Scientist: The target is an AsnC family transcriptional regulator from Desulfovibrio.

Target sequence: MKTKIDATDVRIVEELRKNARITMKELGARVFLTGQAVKNRVERLEDMGILQRYTINVNCPVFGYKVHAVIRVQLRHGPADALKACCRKEGRRTIHCYRTTGDNLYFLDMYFLDMEALDAFLAEVEPLGSYELHVVLREAEDLAE

Starting binder: HRSREEVEADMRRVREKYRDYASQLRRKLRRSKSRRTRRRVRRMIRVLKIVLEEALREIRREL

A model of the two together, with the target as the first chain:
């Protein structure tokens, strides 16, 4: 059975992407539906798996995690359990982790308390595989829209 | 197009972050005797400078 959504559903998803705390009344007003009608559509989109989960982005620097890096890791062997353990240690916060095409290739979006924590992480990754470090000095907000 | 004040503020923030990170790395380099650690830290300093220069170039284009 094929999933079918309409232009109003697409608009609802885009509004929720901008503000997931929007009220059903306000969302309805933006898409020209009653609050109940838009609520019914949102519930259907959730049931269909189109809306999967609601999460938040956290301002990690506020919590002392001031170093941001994107790290490409190619593991030499086996499952990622050792890498996962490295990512979970004190002073490290993983934002995203992607297993991509390529041989045992992972892209990590992470914050660290300081450069010492970043260095310690890289030292722990070295016996597991190779890596490519990209330190983030600013976000490209205009490109994300 | 962004105002000159906004662009200059962004460049200042990026430079301050760079100086803080570079200071931490240089301190680590002075303390470290291990060849592996020294090599890794020197590489990080090099990467950080490249990223700084690219970030500043991008911010200037927003003017």
């Amino acid at each position: 059975m094929k999933t079918k959504i309409d232009a109003t559903d697409v608009r609802i998803v885009e509004e929720l992407r901008k503000n997931a705390r929007i009220t059903m009344k306000e969302l309805g007003a933006r898409v020209f539906l009653t609050g109940q009608a838009v609520k019914n559509r949102v519930e259907r989109l959730e049931d269909m798996g189109i809306l999967q989960r609601y999460t938040i982005n956290v301002n990690c620097p506020v919590f002392g995690y001031k170093v941001h890096a994107v790290i490409r890791v190619q593991l030499r062997h086996g499952p990622a359990d050792a890498l996962k353990a490295c990512c979970r240690k004190e002073g490290r916060r993983t934002i995203h982790c992607y297993r991509t095409t390529g041989d045992n290739l992972y892209f990590l979006d992470m914050y660290f308390l300081d450069m010492e924590a970043l260095d310690a992480f890289l030292a722990e990754v070295e016996p597991l595989g190779s890596y490519e470090l990209h330190v983030v000095l600013r976000e490209a907000e205009d490109l994300a829209e | 197009h962004r105002s000159r004040e906004e662009v200059e503020a962004d460049m200042r923030r990026v430079r301050e972050k760079y100086r803080d990170y570079a200071s931490q790395l240089r301190r680590k380099l002075r303390r470290s005797k291990s060849r592996r650690t020294r090599r890794r830290v020197r590489r990080m300093i090099r990467v950080l400078k490249i990223v700084l220069e690219e970030a500043l170039r991008e911010i200037r284009r927003e003017l």

All structures and effects on binding here are computed predictions, presumably reasonable guesses, and none has been measured.

What happens with p.Val47Leu and p.Leu48Tyr in the binder's second helix?

Colleague: The pair is predicted to be damaging, so the starting design remains the incumbent. Binder Val47 only grazes target Leu133, while binder Leu48 rests on target Val135 and Leu137. Larger side chains may crowd this hydrophobic patch, but the candidate has no reliable placement to confirm that.

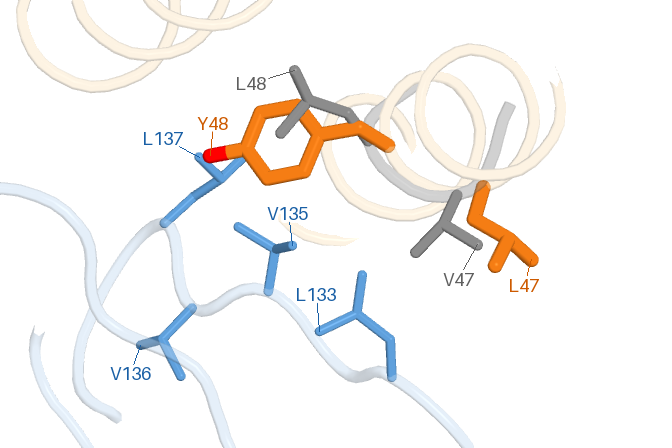
Binder p.Leu48Tyr and p.Val47Leu are overlaid on the earlier pose, with old side chains gray, new ones orange and target Leu133, Val135 and Leu137 blue. Only one of the repeated predictions is pictured each time, with dashes for its possible hydrogen bonds; the discussion ignores those that don't recur across predictions.

Scientist: What about p.Leu25Met in the first helix, with p.Arg40Trp and p.Ile59Gln in the second?

Colleague: They are predicted to destabilize the complex greatly. In the incumbent, Arg40 forms salt bridges with target Asp119 and Glu126, which neutral tryptophan cannot do. Binder Leu25 and Ile59 lie against target Met115 and Arg138, respectively. Losing the charge is a plausible cause, though the new contacts are uncertain.

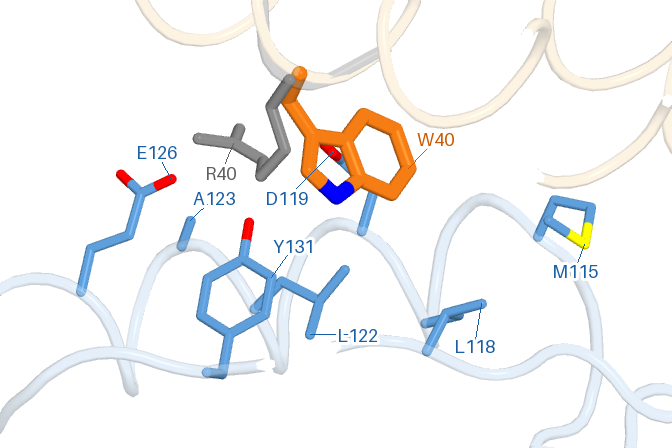
Binder p.Arg40Trp is overlaid on the earlier pose near target Asp119, Leu122, Ala123 and Glu126.

Scientist: How do p.Val47Ala, p.Val51Ala and p.Glu58Lys fare, all in the second helix?

Colleague: This candidate is predicted to be advantageous and becomes the incumbent. Binder Ala47 still skims target Leu133, and binder Ala51 contacts target Val135 as well as Leu137, the valine's partner. Smaller side chains may let the helix settle closer. The gain comes despite losing salt bridges from binder Glu58 to target Arg138 and from binder Arg31 to target Glu116.

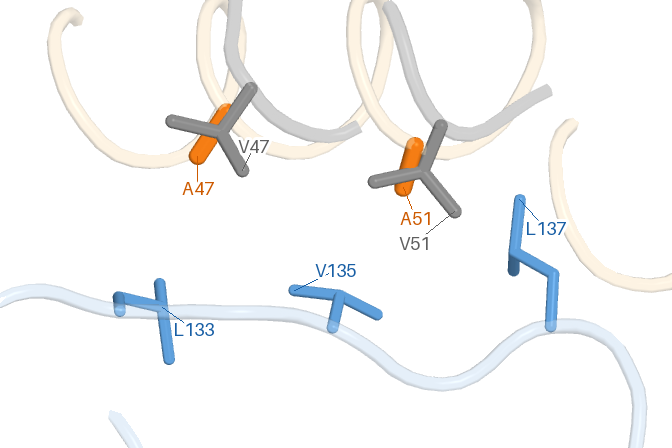
Binder p.Val51Ala and p.Val47Ala appear with target Leu133, Val135 and Leu137.

Scientist: On that background, what do p.Lys28Arg, p.Ala51Val and p.Leu52Phe do?

Colleague: They are predicted to be severely damaging. The incumbent's Lys28, in the first helix, pairs with target Glu116 and Asp119, and arginine would preserve its charge. The other substitutions add bulk near target Leu137, which binder Ala51 contacts and binder Leu52 just brushes. Crowding is possible, but there is no dependable pose to check.

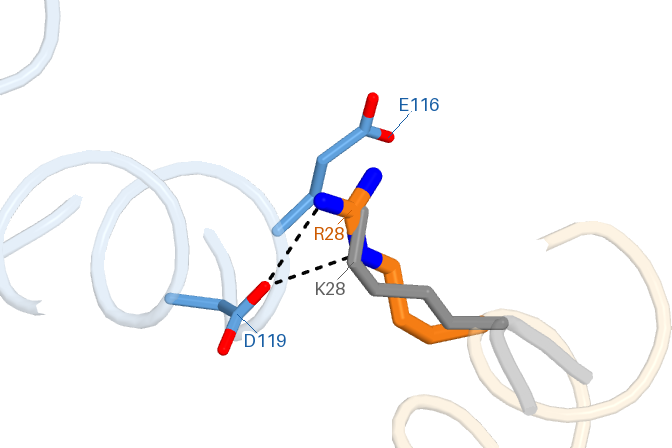
Binder p.Lys28Arg is shown beside target Glu116 and Asp119.

Scientist: And p.Tyr21Ile, p.Gln24Lys and p.Met44Val?

Colleague: A large destabilization is predicted, with the binding geometry unresolved. In the binder's first helix, Tyr21 and Gln24 hydrogen bond to the target backbone at Lys66 and Met115, respectively. From the second, Met44 reaches target Leu118, Asp119, Leu122 and Leu133. Isoleucine's side chain cannot hydrogen bond and valine lacks methionine's reach, so several contacts may suffer together.

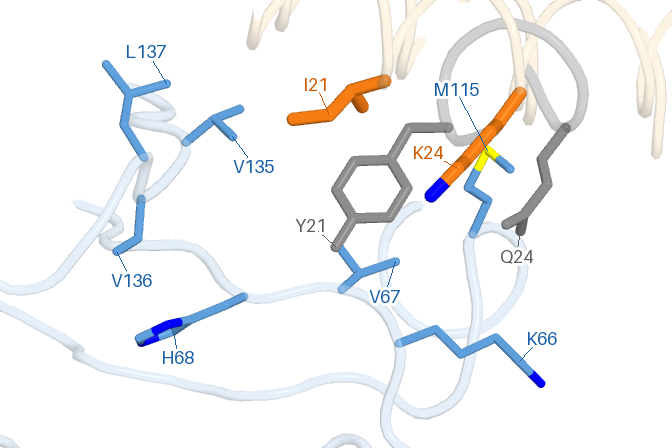
Binder p.Tyr21Ile and p.Gln24Lys appear near target Lys66, Val67 and Met115.

Scientist: What comes of p.Lys17Tyr with p.Val41Lys?

Colleague: That combination is predicted to be very damaging. Binder Lys17, in the first helix, lies along target Leu137, and binder Val41, in the second, hardly reaches target Asp119. A rigid ring may fit less easily than lysine's flexible chain, but without a trustworthy pose the contacts leave the loss unexplained.

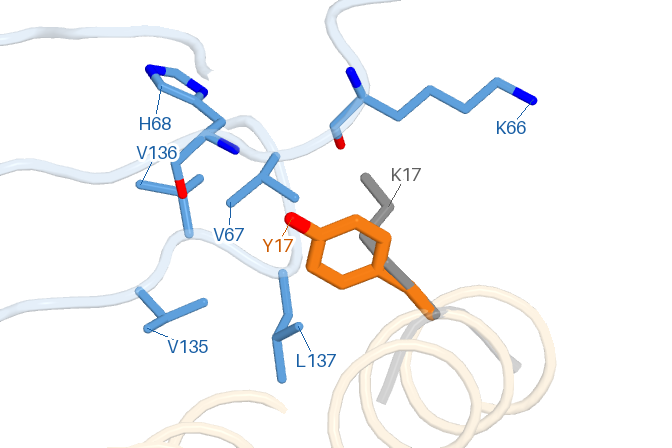
Binder p.Lys17Tyr is overlaid on the earlier pose near target Val135, Val136 and Leu137.

Scientist: Suppose the substitutions are p.Leu25Phe and p.Lys58Met.

Colleague: The complex is predicted to be strongly destabilized. Binder Leu25 sits against target Met115, whereas binder Lys58 has only glancing contact with target Arg138. That suggests phenylalanine may fit poorly, although neither substitution is isolated and the candidate's placement is uncertain.

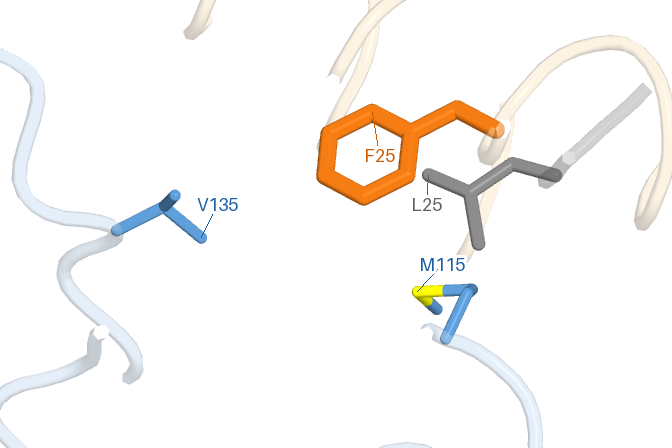
Binder p.Leu25Phe is drawn with target Met115 and Val135.

Scientist: What is the prediction for p.Asp10Glu and p.Ile50Glu?

Colleague: Together they are predicted to stabilize the complex, and both carry forward. Binder position 10, in the first helix, keeps its salt bridge to target Arg138, perhaps more comfortably with glutamate's extra methylene. Binder Ala55 also gains contact with that arginine. Binder position 50, in the second helix, has no persistent target contact before or after, so its contribution is unclear.

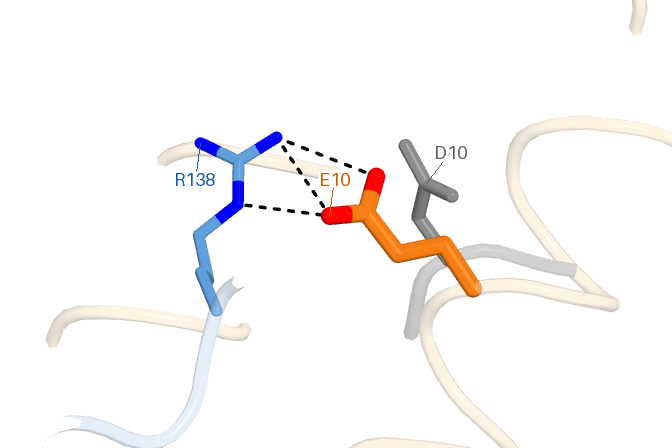
Binder p.Asp10Glu is shown with target Arg138.

Scientist: How about p.Ala47Lys and p.Leu48Glu?

Colleague: These are predicted to be highly damaging, and no convincing pose emerges. The incumbent's Ala47 and Leu48 face target Leu133, Val135 and Leu137. Burying charges against such nonpolar side chains means shedding water with little compensation, which probably accounts for the loss.

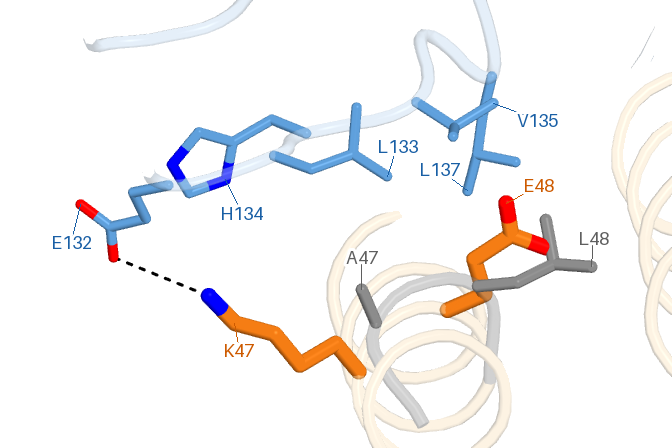
Binder p.Leu48Glu and p.Ala47Lys appear beside target Leu133, Val135 and Leu137.

Scientist: Where do p.Tyr21Gln and p.Ala55Thr lead?

Colleague: They are predicted to be advantageous, giving a new incumbent. Binder Gln21 keeps the hydrogen bond to the backbone of target Lys66 and the contacts with target Val67 and Met115, while giving up the ring's contacts with target Val135 and Leu137. In the binder's second helix, Thr55 meets target Arg138 as alanine did, and binder Ala47 now settles onto target Leu133. The aromatic ring thus seems dispensable, though either substitution could supply the gain.

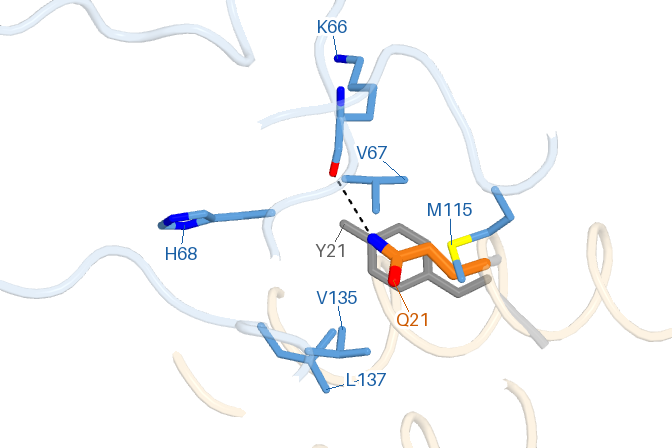
Binder p.Tyr21Gln is drawn among target Lys66, Val67, Met115, Val135 and Leu137.

Scientist: What follows from p.Ala47Leu and p.Ala51Val?

Colleague: The pair is predicted to destabilize the complex. Binder Leu47 still contacts target Leu133, but binder Val51 keeps target Leu137 and loses Val135. Binder Leu48 also parts from target Leu137, and binder Gln21 loses its backbone hydrogen bond to target Lys66. Extra bulk here may shift the binder enough to disturb both helices' contacts.

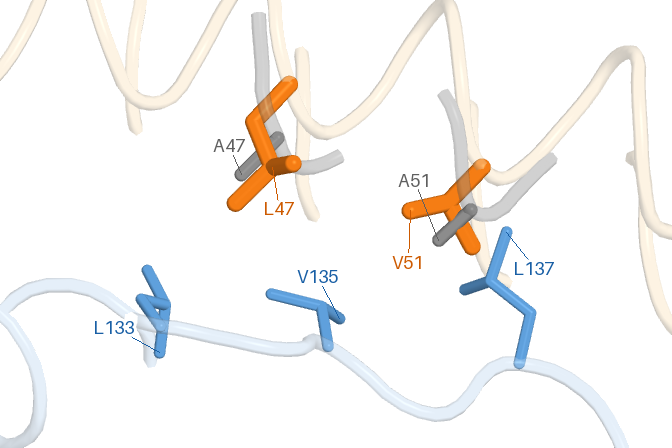
Binder p.Ala51Val and p.Ala47Leu are shown with target Leu133, Val135 and Leu137.

Scientist: And p.Glu10Asp with p.Val14Gly, both in the first helix?

Colleague: This candidate is predicted to be severely damaging and cannot be placed reliably. Aspartate at binder position 10 paired with target Arg138 in an earlier incumbent, so suspicion falls more on the glycine. It removes the side chain that binder Val14 sets against target Leu137, and its flexibility may loosen the helix.

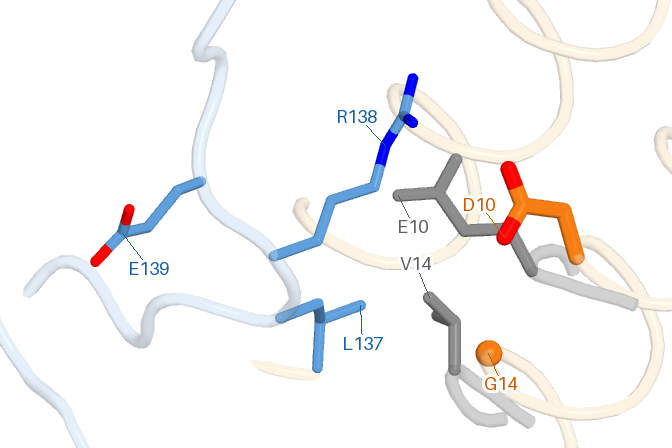
Binder p.Glu10Asp and p.Val14Gly appear near target Leu137, Arg138 and Glu139.

Scientist: What do p.Glu10Gln and p.Gln21Asn change?

Colleague: They are predicted to be damaging. Neutral Gln10 on the binder trades the salt bridge with target Arg138 for a hydrogen bond to target Asp142. Binder Asn21 retains target Met115 but loses Val67 and the bond to the Lys66 backbone, plausibly because it is too short. A new hydrogen bond from binder Arg43 to the backbone of target Tyr131 apparently does not compensate.

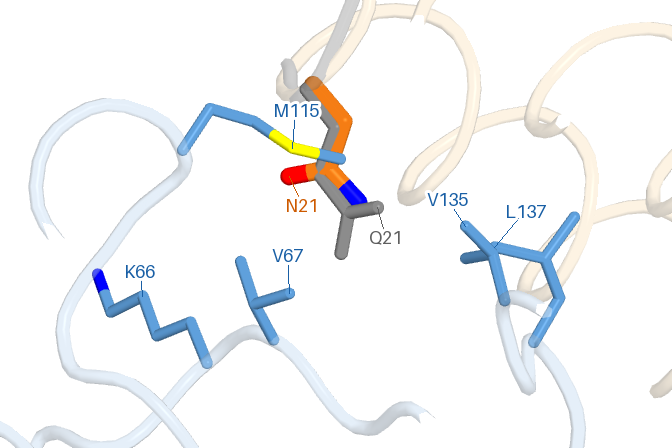
Binder p.Gln21Asn is shown near target Lys66, Val67 and Met115.

Scientist: How does a candidate with p.Val14Tyr, p.Leu25Val and p.Met44Arg do?

Colleague: It is predicted to destabilize the complex sharply, leaving its contacts uncertain. Replacing binder Met44 with arginine would bring a charge among target Leu118, Leu122 and Leu133, a likely cost even with target Asp119 nearby. The other substitutions enlarge the side chain facing target Leu137 and shorten one facing Met115, so the blame may be shared.

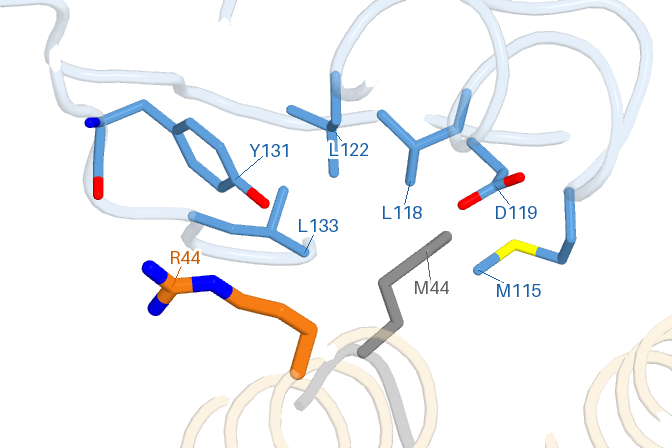
Binder p.Met44Arg is overlaid on the earlier pose among target Leu118, Asp119, Leu122 and Leu133.

Scientist: What about p.Met44Asn and p.Ile59Tyr?

Colleague: Heavy damage is predicted. Of methionine's partners, binder Asn44 keeps only target Leu133, suggesting that a short polar group cannot fill this site. Binder Tyr59 hydrogen bonds to target Arg138, but binder Glu10 loses its salt bridge there. Binder Lys17 also leaves target Leu137, and binder Gln21 loses its bond to target Lys66. New polar links elsewhere, including binder Arg31 to target Glu116 and binder Arg43 to target Glu126, do not rescue the candidate.

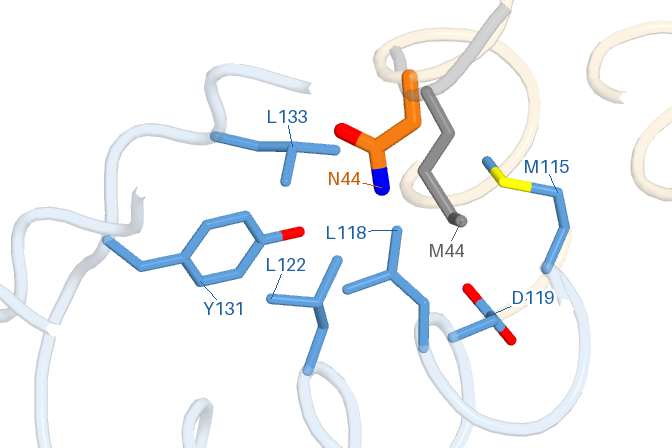
Binder p.Met44Asn appears with target Leu118, Asp119, Leu122 and Leu133.

Scientist: And p.Val41Ser with p.Glu62Phe, in the second helix?

Colleague: They are predicted to be strongly destabilizing. Binder Glu62 forms a salt bridge with target Arg138 and binder Val41 grazes target Asp119, whereas neither replacement holds a lasting target contact. Binder Arg40 gains packing against target Asp119, and binder Arg43 bonds to the backbone of target Tyr131. The lost charge pair, or serine's weak helix preference, may outweigh those gains.

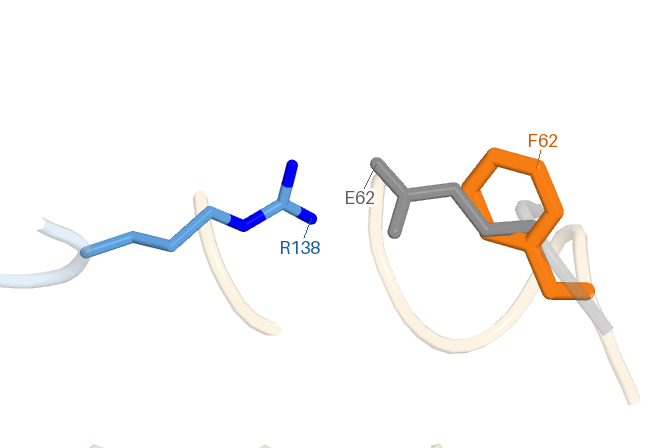
Binder p.Glu62Phe is drawn with target Arg138.

Scientist: Which design comes out best overall?

Colleague: The incumbent carrying p.Asp10Glu, p.Tyr21Gln, p.Val47Ala, p.Ile50Glu, p.Val51Ala, p.Ala55Thr and p.Glu58Lys. It is predicted to be highly advantageous relative to the start, with a confidently modelled interface.

Final binder: HRSREEVEAEMRRVREKYRDQASQLRRKLRRSKSRRTRRRVRRMIRALKEALEETLRKIRREL

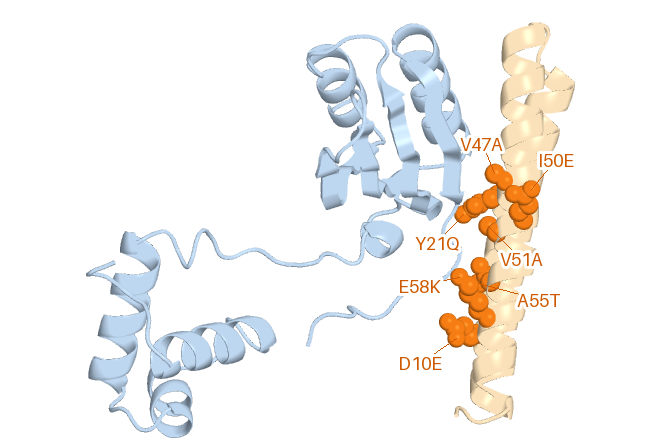
The whole final complex shows the target in pale blue and the binder in pale orange, with side chains that differ from the start as orange spheres.

Scientist: So what does this target want from a binder?

Colleague: The predictions favor a closely fitted hydrophobic center, although the substitutions came in groups, so each position's preference is an inference. Binder Met44 supplies a long nonpolar chain for target Leu118, Leu122 and Leu133. Small alanines at binder positions 47 and 51, with Leu48, cover target Leu133, Val135 and Leu137. Binder Val14 and Lys17 also meet target Leu137, and binder Leu25 rests on target Met115.

Around that center, they favor polar groups with the right reach and charge. Glutamines at binder positions 21 and 24 hydrogen bond to the target backbone at Lys66 and Met115. Binder Lys28 and Arg40 complement the acidic stretch of target Glu116, Asp119 and Glu126, while binder Glu10 and Glu62 pair with target Arg138.

The predictions argue against adding bulk at binder positions 47 and 51, putting charges in the hydrophobic center, shortening binder Met44, reshaping binder Val14 or Leu25, and removing the charges at binder positions 10, 40 and 62.